The target is uL23, a protein of the large ribosomal subunit of Lactobacillus acidophilus. Its site centers on an extended stretch of chain near the N-terminus, flanked by hydrophobic side chains and charged groups.

Target sequence: MDARDIILRPVITEKSTNLMDDKKYTFDVLLTATKTQVRNAVEEIFDVKVKSVNIMNVRGKDKRVGRYTGKTARRRKAIVALTDDSNDIKIFQENTEDNK

The starting design is a helical minibinder of 77 residues: DYFKEMLNYIFNEAKEIFKDLVKDYGDEISSPRKKRLQLRASFAFVAYRNYKRGKYSKKMLKRIKKAGEKLIEEYLQ

This is the structural model for those sequences.
């Protein structure tokens, strides 16, 4: 499996936005992703240095529609902390023109 | 037109990522500002990943990112 396919999507919530001040970035990743796979993928895709990876499994929520009960999708989230001397991950920037 | 086709392909994928995020995260994406950031990040992620896959040059990546800002604003109106 290509390392670049481990990362599914960037996640921007109020909590994840607060973490960015601490050089921590949040992604949804494959349900089978390991810390090492996430580290390698983030470093390869974004040309950054990763200090640590925390992984969380988010179980689906029950959702009732009429007489049927289903669940929202299970997710696997990774919070990736960069080293102090690393470049930032620019896809999370609010301003598209301040690249320097 | 190769540029326009590539741009539309990337934006369509980014829109699907964004729609899935809104479905999965619902109440956690509560403001128009966060929605704009989510779509912009999704677009930049798809564009950057395709660049790293060798789909186009860094010059083309910059062009795609610039053109994408207009598409993002139009979609979120």
């Amino acid at each position: 499996m290509d390392a670049r396919d481990i990362i599914l999507r960037p996640v921007i919530t109020e909590k994840s936005t607060n973490l960015m001040d601490d050089k921590k970035y949040t992604f949804d990743v494959l349900l089978t992703a390991t810390k090492t796979q996430v580290r390698n993928a983030v470093e390869e895709i974004f040309d950054v240095k990763v200090k640590s990876v925390n992984i969380m499994n988010v179980r689906g929520k029950d959702k009732r529609v009429g007489r049927y009960t289903g669940k929202t999708a299970r997710r696997r989230k990774a919070i990736v902390a960069l080293t102090d001397d690393s470049n930032d991950i620019k896809i999370f920037q609010e301003n598209t023109e301040d690249n320097k | 037109d190769y540029f326009k086709e590539m741009l539309n392909y990337i934006f369509n994928e980014a829109k699907e990522i964004f729609k899935d995020l809104v479905k999965d995260y619902g109440d956690e994406i509560s403001s128009p500002r966060k929605k704009r950031l989510q779509l912009r990040a999704s677009f930049a992620f798809v564009a950057y990943r395709n660049y790293k896959r060798g789909k186009y040059s860094k010059k083309m990546l910059k062009r795609i990112k610039k053109a994408g800002e207009k598409l993002i604003e139009e979609y979120l109106q």

All structures and outcomes here are computed rather than measured, with each effect drawn from a comparison of predicted interfaces. Every candidate is made from the running best, initially the starting design, and replaces it only by ranking better. Headings and substitutions refer to the binder.

## Positions 20 and 25

In helix 1, Asp20 grazes target Arg9, while Tyr25 lies against target Val11 and Thr13 and hydrogen-bonds to Asp28 and Arg75. What do Asp20→Tyr and Tyr25→Met do together?

Predicted affinity is far lower, and no reliable pose emerges. Methionine has neither ring nor hydroxyl, a plausible cause, though either substitution could contribute.

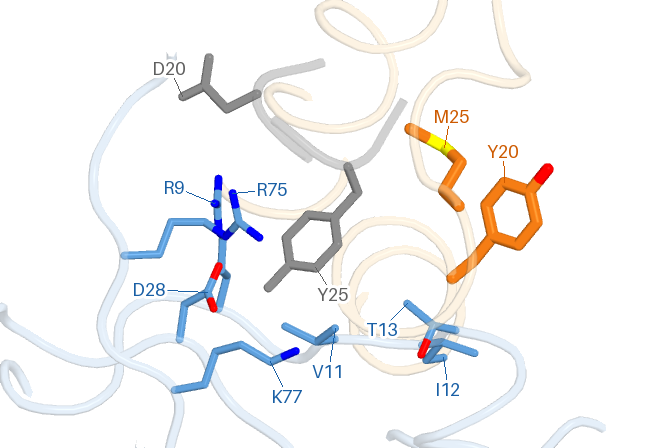
Tyr25→Met and Asp20→Tyr are overlaid on the earlier pose near target Arg9, Asp28 and Arg75, with old side chains gray, new ones orange and target residues blue. Only one of the repeated predictions is pictured each time, with dashes for its possible hydrogen bonds; the discussion ignores those that don't recur across predictions.

## Positions 21 and 48

Leu21 rests on target Arg9, and Tyr48, in helix 2, on target Ile45 and Phe46. How does Leu21→Tyr with Tyr48→Phe fare?

It ranks about the same. Tyr21 hydrogen-bonds to the backbone of target Ile12, while Phe48 keeps only target Ile45 and binder Asp24 loses a backbone hydrogen bond to target Arg75. Gains and losses may cancel.

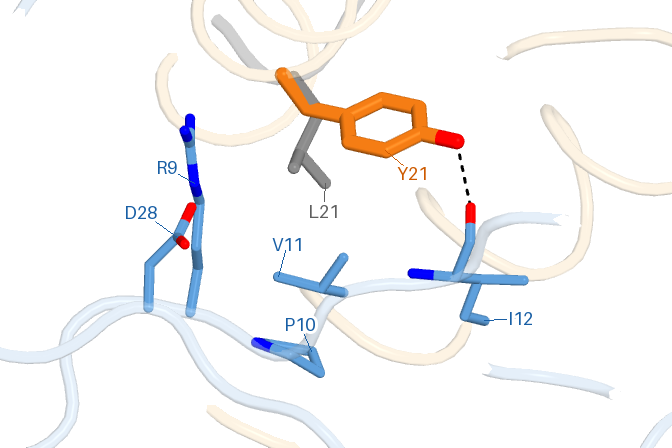
Leu21→Tyr is shown beside target Arg9 and Ile12.

## Position 33

Arg33, in helix 2, forms a salt bridge with target Glu94. What follows from Arg33→Met?

Predicted affinity is essentially unchanged. Met33 makes no lasting contact, so the bridge seems dispensable, as is common where water competes for the charges.

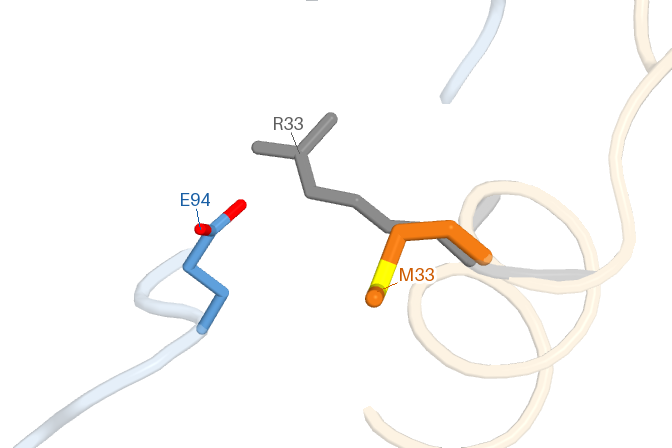
Arg33→Met appears with target Glu94.

## Positions 41 and 45

On helix 2, Ala41 touches target Pro10 and Ile12, and Phe45 spans target Ile7 through Pro10, Phe46 and Ile91. Where does Ala41→Thr with Phe45→Ile rank?

It ranks worse. Thr41 meets target Pro10, Phe46 and Phe92, but Ile45 misses target Ile7, Leu8 and Ile91. A short, branched side chain probably covers this patch less well than a ring, though threonine may share the cost.

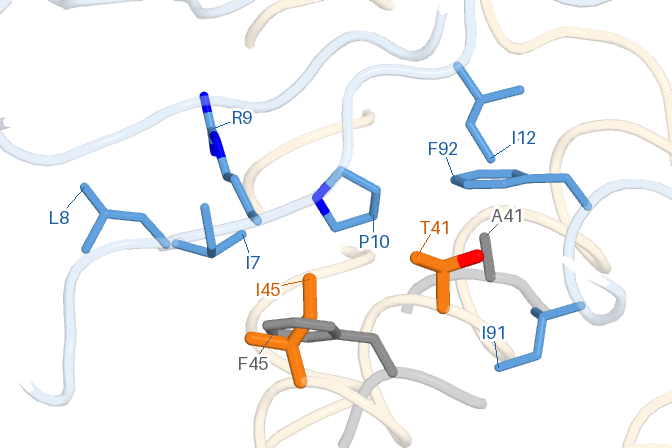
Phe45→Ile and Ala41→Thr face target Ile7 through Pro10, Ile91 and Phe92.

## Positions 25, 28 and 52

Tyr25 bonds to target Asp28 and Arg75, and loop residue Glu28 touches target Thr13. Lys52, in helix 2, contacts target Arg4 and Ile45 and pairs with Asp47. What comes of Tyr25→Lys, Glu28→Asn and Lys52→Phe?

The predicted effect is negative. Lys25 sits near the like charge of target Lys77, Asn28 hardly reaches the target, and Phe52 trades a salt bridge for packing. Repulsion and lost polar bonds may both count.

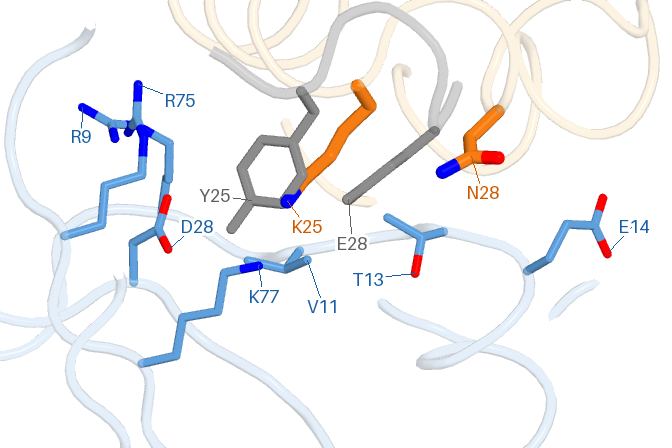
Tyr25→Lys and Glu28→Asn are drawn with target Thr13, Asp28, Arg75 and Lys77.

## Positions 20, 25 and 69

Asp20 skims target Arg9, and Glu69, in helix 3, skims target Thr96, whereas Tyr25 is closely engaged with target Asp28 and Arg75. What about Asp20→Leu, Tyr25→Glu and Glu69→Gln?

This candidate ranks far worse and cannot be placed with confidence. Neutral, positive and negative replacements for Tyr25 all accompany losses, suggesting that the tyrosine itself matters.

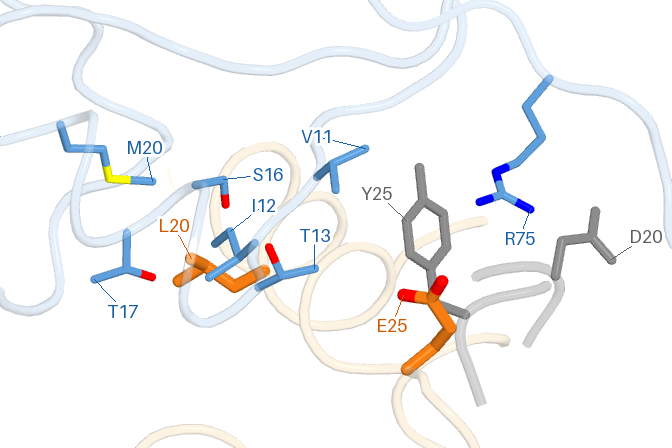
Tyr25→Glu and Asp20→Leu are laid onto the earlier pose near target Val11, Thr13 and Arg75.

## Positions 24, 45 and 69

Asp24, in helix 1, pairs with target Arg9 and contacts Arg75. Phe45 covers the patch around target Pro10, and Glu69 brushes target Thr96. How do Asp24→Tyr, Phe45→Tyr and Glu69→Gln compare?

Predicted affinity is much lower, and the pose is uncertain. Removing a salt bridge or pushing a hydroxyl into hydrophobic surroundings could each be responsible.

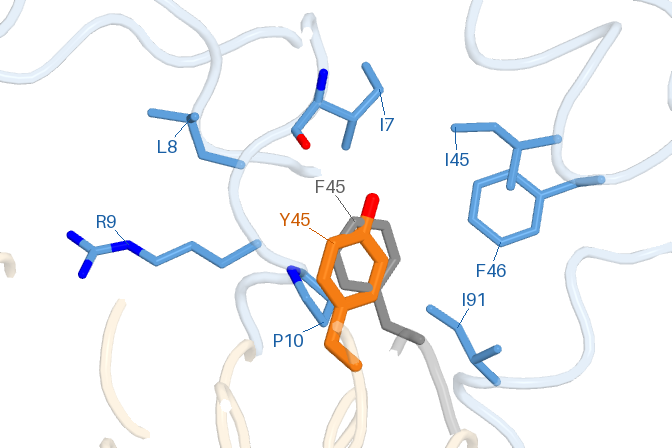
Phe45→Tyr is superimposed on the earlier pose among target Ile7, Pro10 and Phe46.

## Positions 53 and 69

Arg53, in helix 2, forms a salt bridge with target Asp5, and Glu69 just reaches target Thr96. What is the effect of Arg53→Lys with Glu69→Arg?

The predicted effect is neutral. Lys53 keeps the bridge and touches target Arg4, so either positive side chain seems to serve. Arg69 hydrogen-bonds to target Thr96 without evident benefit.

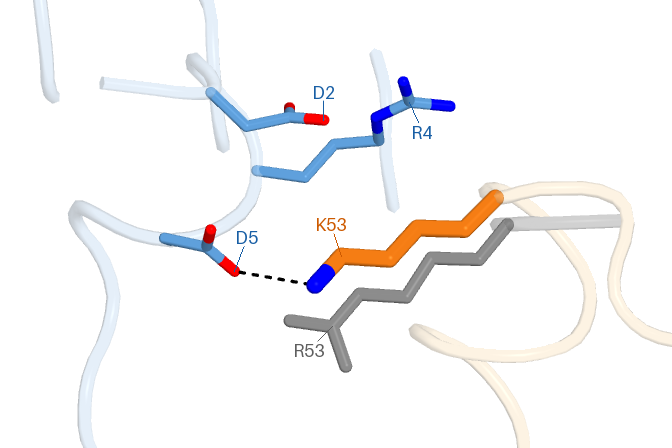
Arg53→Lys is shown with target Asp2, Arg4 and Asp5.

## Positions 45 and 69

Phe45 lies across target Ile7 through Pro10, while Glu69 is marginal at target Thr96. What happens with Phe45→Ile and Glu69→Ser?

The candidate ranks far worse, with no dependable pose. Since position 69 appears to tolerate even a charge reversal, the missing ring is the likelier cause.

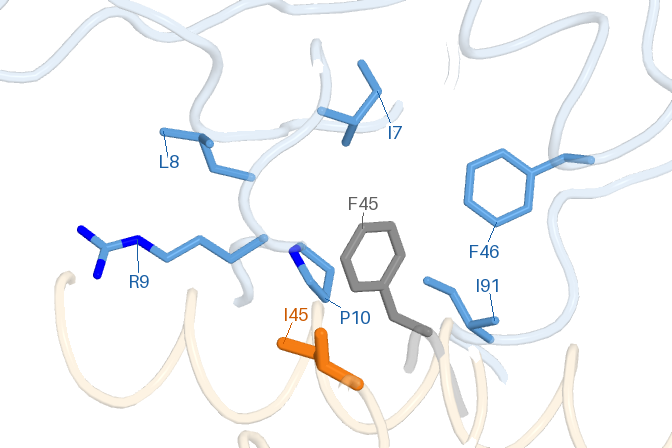
Phe45→Ile is overlaid on the earlier pose beside target Ile7 through Pro10, Phe46 and Ile91.

## Position 20

Asp20 has only a glancing contact with target Arg9. Does Asp20→Glu move the ranking?

The ranking stays about level. Glu20 has the same charge and more reach, yet still scarcely meets the arginine, which suggests a peripheral position.

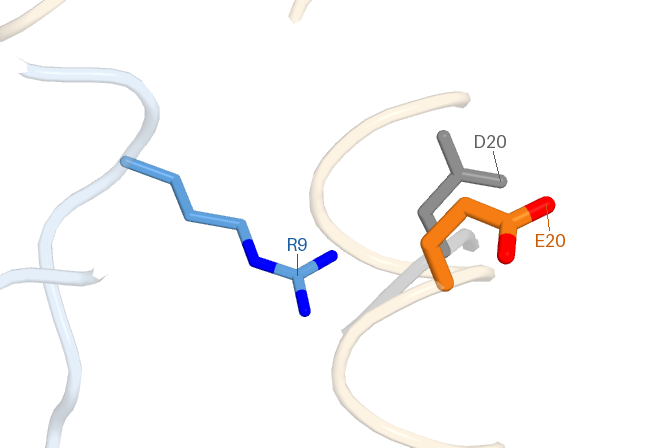
Asp20→Glu appears beside target Arg9.

## Positions 38 and 44

In helix 2, Gln38 hydrogen-bonds to the backbone of target Ile12, and Ala44 touches target Ile91. How does Gln38→Met with Ala44→Ile turn out?

The predicted effect is strongly negative, leaving no trustworthy pose. Methionine cannot replace the amide's hydrogen bond, and isoleucine may crowd the target, but this pair cannot separate those explanations.

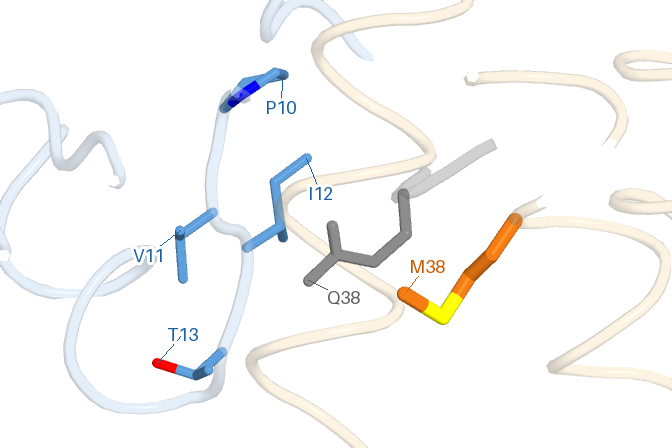
Gln38→Met is laid onto the earlier pose along target Pro10 through Thr13.

## Position 38

Gln38 offers its amide to the backbone of target Ile12. What does Gln38→Asn do alone?

Predicted affinity is higher, and this candidate becomes the running best. Asn38 keeps the hydrogen bond and also presses against target Ile12, while binder Lys34 gains contact with target Ile12 and Thr13. The shorter amide probably lets the helix sit more snugly.

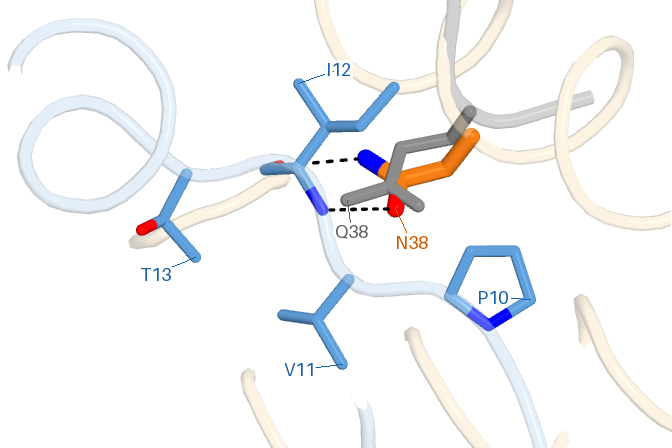
Gln38→Asn is drawn along target Pro10 through Thr13.

## Positions 41 and 73

Ala41 now rests on target Pro10, and Glu73, in helix 3, has no regular partner. Where do Ala41→Leu and Glu73→Lys leave the design?

It ranks far worse, and its placement is unresolved. Leucine may be too large for the space against the proline, although the charge reversal cannot be excluded.

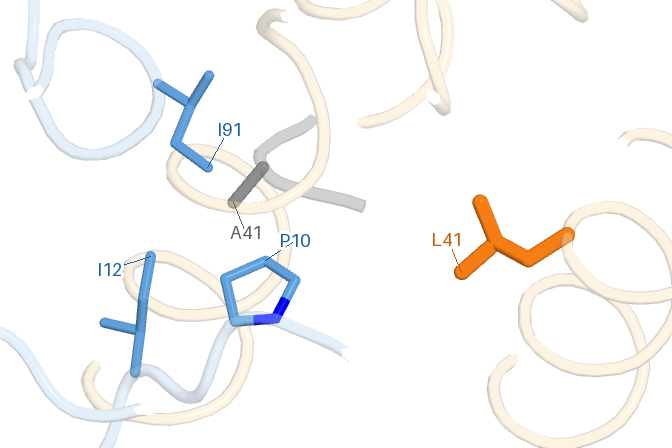
Ala41→Leu is superimposed on the earlier pose near target Pro10, Ile12 and Ile91.

## Positions 23 and 34

Lys23, in helix 1, touches target Val65. Lys34, in helix 2, runs along target Ile12 and Thr13 and pairs with Glu14. What results from Lys23→Tyr and Lys34→His?

The predicted effect is positive, and both are carried forward. Tyr23 contacts target Lys63, Val65, Lys71 and Thr72, with a backbone hydrogen bond to Lys63. His34 touches target Thr13 and Glu14 without the salt bridge. The tyrosine's broad face may explain the gain, but neither substitution is tested alone.

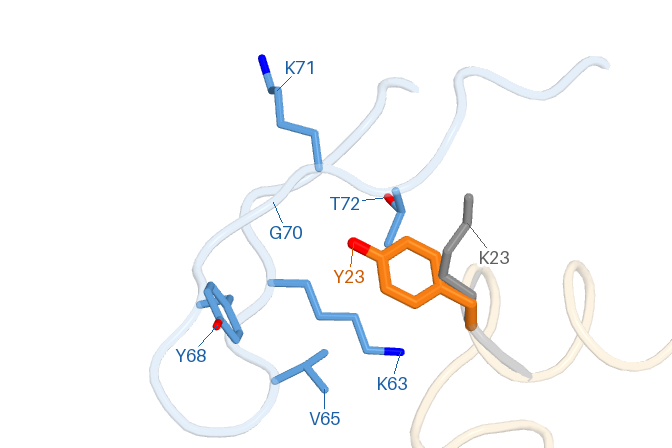
Lys23→Tyr is shown among target Lys63, Val65, Lys71 and Thr72.

## Positions 38, 41 and 65

Asn38 bonds to the backbone of target Ile12, Ala41 meets target Pro10, and Lys65, in helix 3, grazes target Asn99. How do Asn38→Ile, Ala41→Val and Lys65→Ile fare?

Predicted affinity is far lower, and the pose shifts. Ile38 touches target Ile12 without a hydrogen bond, Val41 adds target Ile12 and Phe92, and Ile65 makes no stable contact. Binder Asp24 loses its bonds to target Ala73 and Arg75. Extra hydrophobic bulk apparently cannot make up for the disturbed fit.

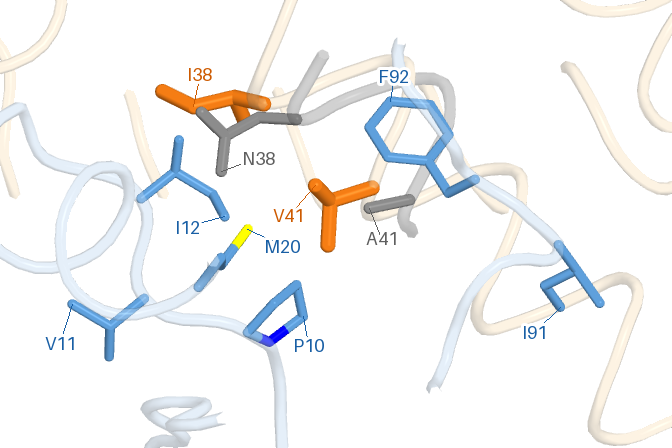
Ala41→Val and Asn38→Ile face target Pro10, Ile12 and Phe92.

## Positions 34, 48 and 65

His34 contacts target Thr13 and Glu14, Tyr48 now leans on target Ile91, and Lys65 brushes target Asn99. What do His34→Leu, Tyr48→Ile and Lys65→Leu bring?

This candidate ranks better and takes over as the running best. Leu34 lies along target Ile12, Thr13 and Glu14, Ile48 meets target Ile45, and Leu65 has no consistent partner. Closer matching of nonpolar surfaces is a reasonable explanation, with the credit belonging to the set.

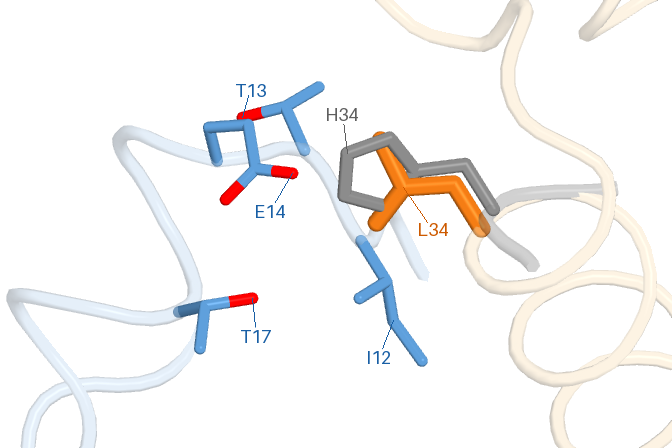
His34→Leu appears with target Ile12, Thr13, Glu14 and Thr17.

## Positions 21, 33 and 44

Leu21 rests on target Arg9, Arg33 pairs with target Glu94, and Ala44 touches target Ile91. Where do Leu21→Trp, Arg33→Ala and Ala44→Tyr rank?

Together they rank far worse. Trp21 only skims target Arg9 and Ile12, and Ala33 loses contact, although Tyr44 keeps target Ile91 and bonds to Thr96. Binder Asp24, Leu34 and Lys52 also lose contacts. Since the Arg33 bridge seems dispensable, the large rings may be disturbing the fit.

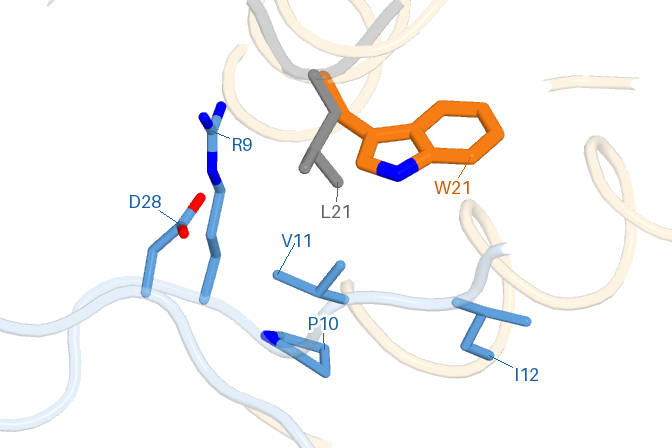
Leu21→Trp is drawn near target Arg9 through Ile12 and Asp28.

## Positions 28 and 53

Glu28 touches target Thr13, while Arg53 lies against target Arg4 and pairs with Asp5. What follows from Glu28→Lys with Arg53→Pro?

The predicted effect is strongly negative, with no convincing pose. Proline removes the positive charge and tends to disrupt helices, though reversing the loop's charge may also matter.

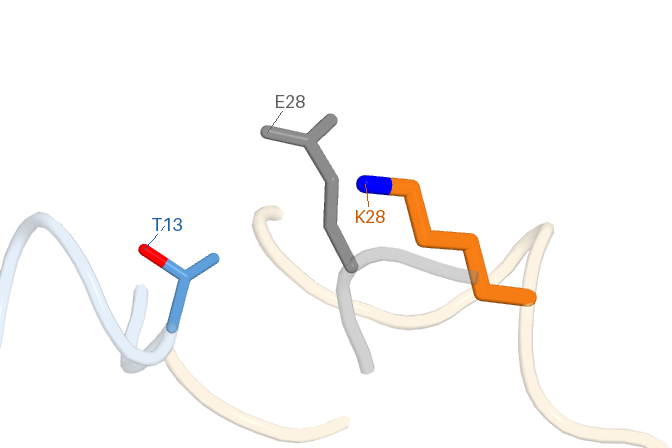
Glu28→Lys is overlaid on the earlier pose beside target Thr13.

## Positions 21, 28 and 36

Leu21 contacts target Arg9, Glu28 contacts target Thr13, and Arg36, in helix 2, has no lasting target partner. What happens with Leu21→Glu, Glu28→Leu and Arg36→Met?

Predicted affinity is much lower. Burying a charge at position 21 could be costly even near an arginine, but without a reliable pose, contacts cannot explain the result.

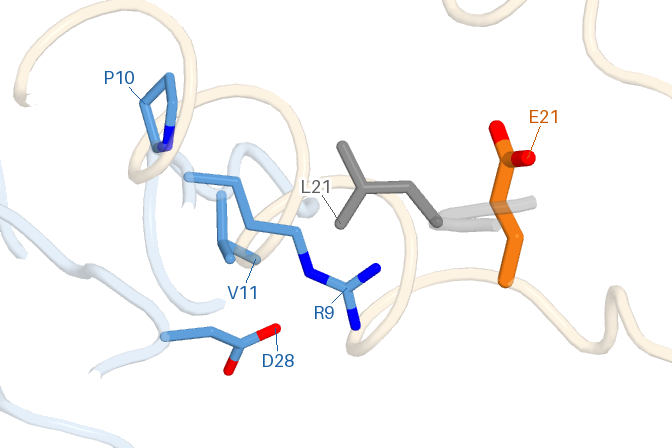
Leu21→Glu is laid onto the earlier pose near target Arg9 and Asp28.

## The design and its target

The best design overall carries Lys23→Tyr, Lys34→Leu, Gln38→Asn, Tyr48→Ile and Lys65→Leu. It ranks far better than the start, and its interface is predicted with confidence.

Final sequence: DYFKEMLNYIFNEAKEIFKDLVYDYGDEISSPRLKRLNLRASFAFVAIRNYKRGKYSKKMLKRILKAGEKLIEEYLQ

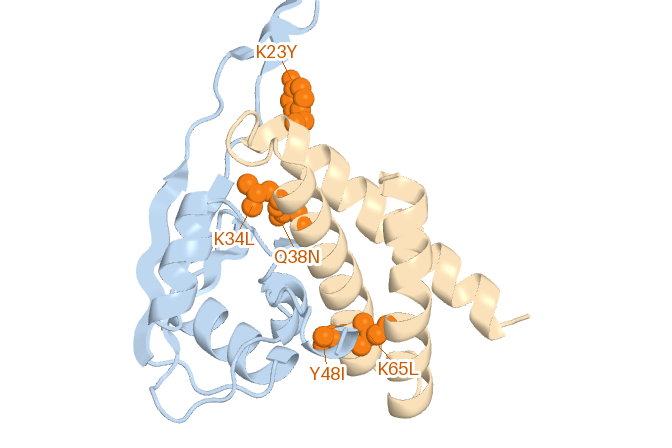
The final complex shows the target in pale blue and the binder in pale orange, with side chains that differ from the start as orange spheres.

The predictions favor a binder fitted closely along target Ile7 through Glu14. The clearest evidence supports a short amide, Asn38, bonded to the backbone of target Ile12. Combined substitutions suggest keeping Phe45 on the hydrophobic patch, Tyr25 against target Asp28 and Arg75, and small alanines at binder positions 41 and 44.

Around that core, the favored design places an aromatic ring at position 23 and aliphatic side chains at 21, 34 and 48. It keeps a negative charge at 24 for target Arg9, and positive charges at 52 and 53 for target Asp47 and Asp5. Binder positions 20, 33 and 69 show some latitude.

The changes to avoid, each judged alongside other substitutions, are replacing Tyr25 or Phe45, removing the amide at 38, enlarging 41 or 44, putting tryptophan or glutamate at 21, and placing proline at 53.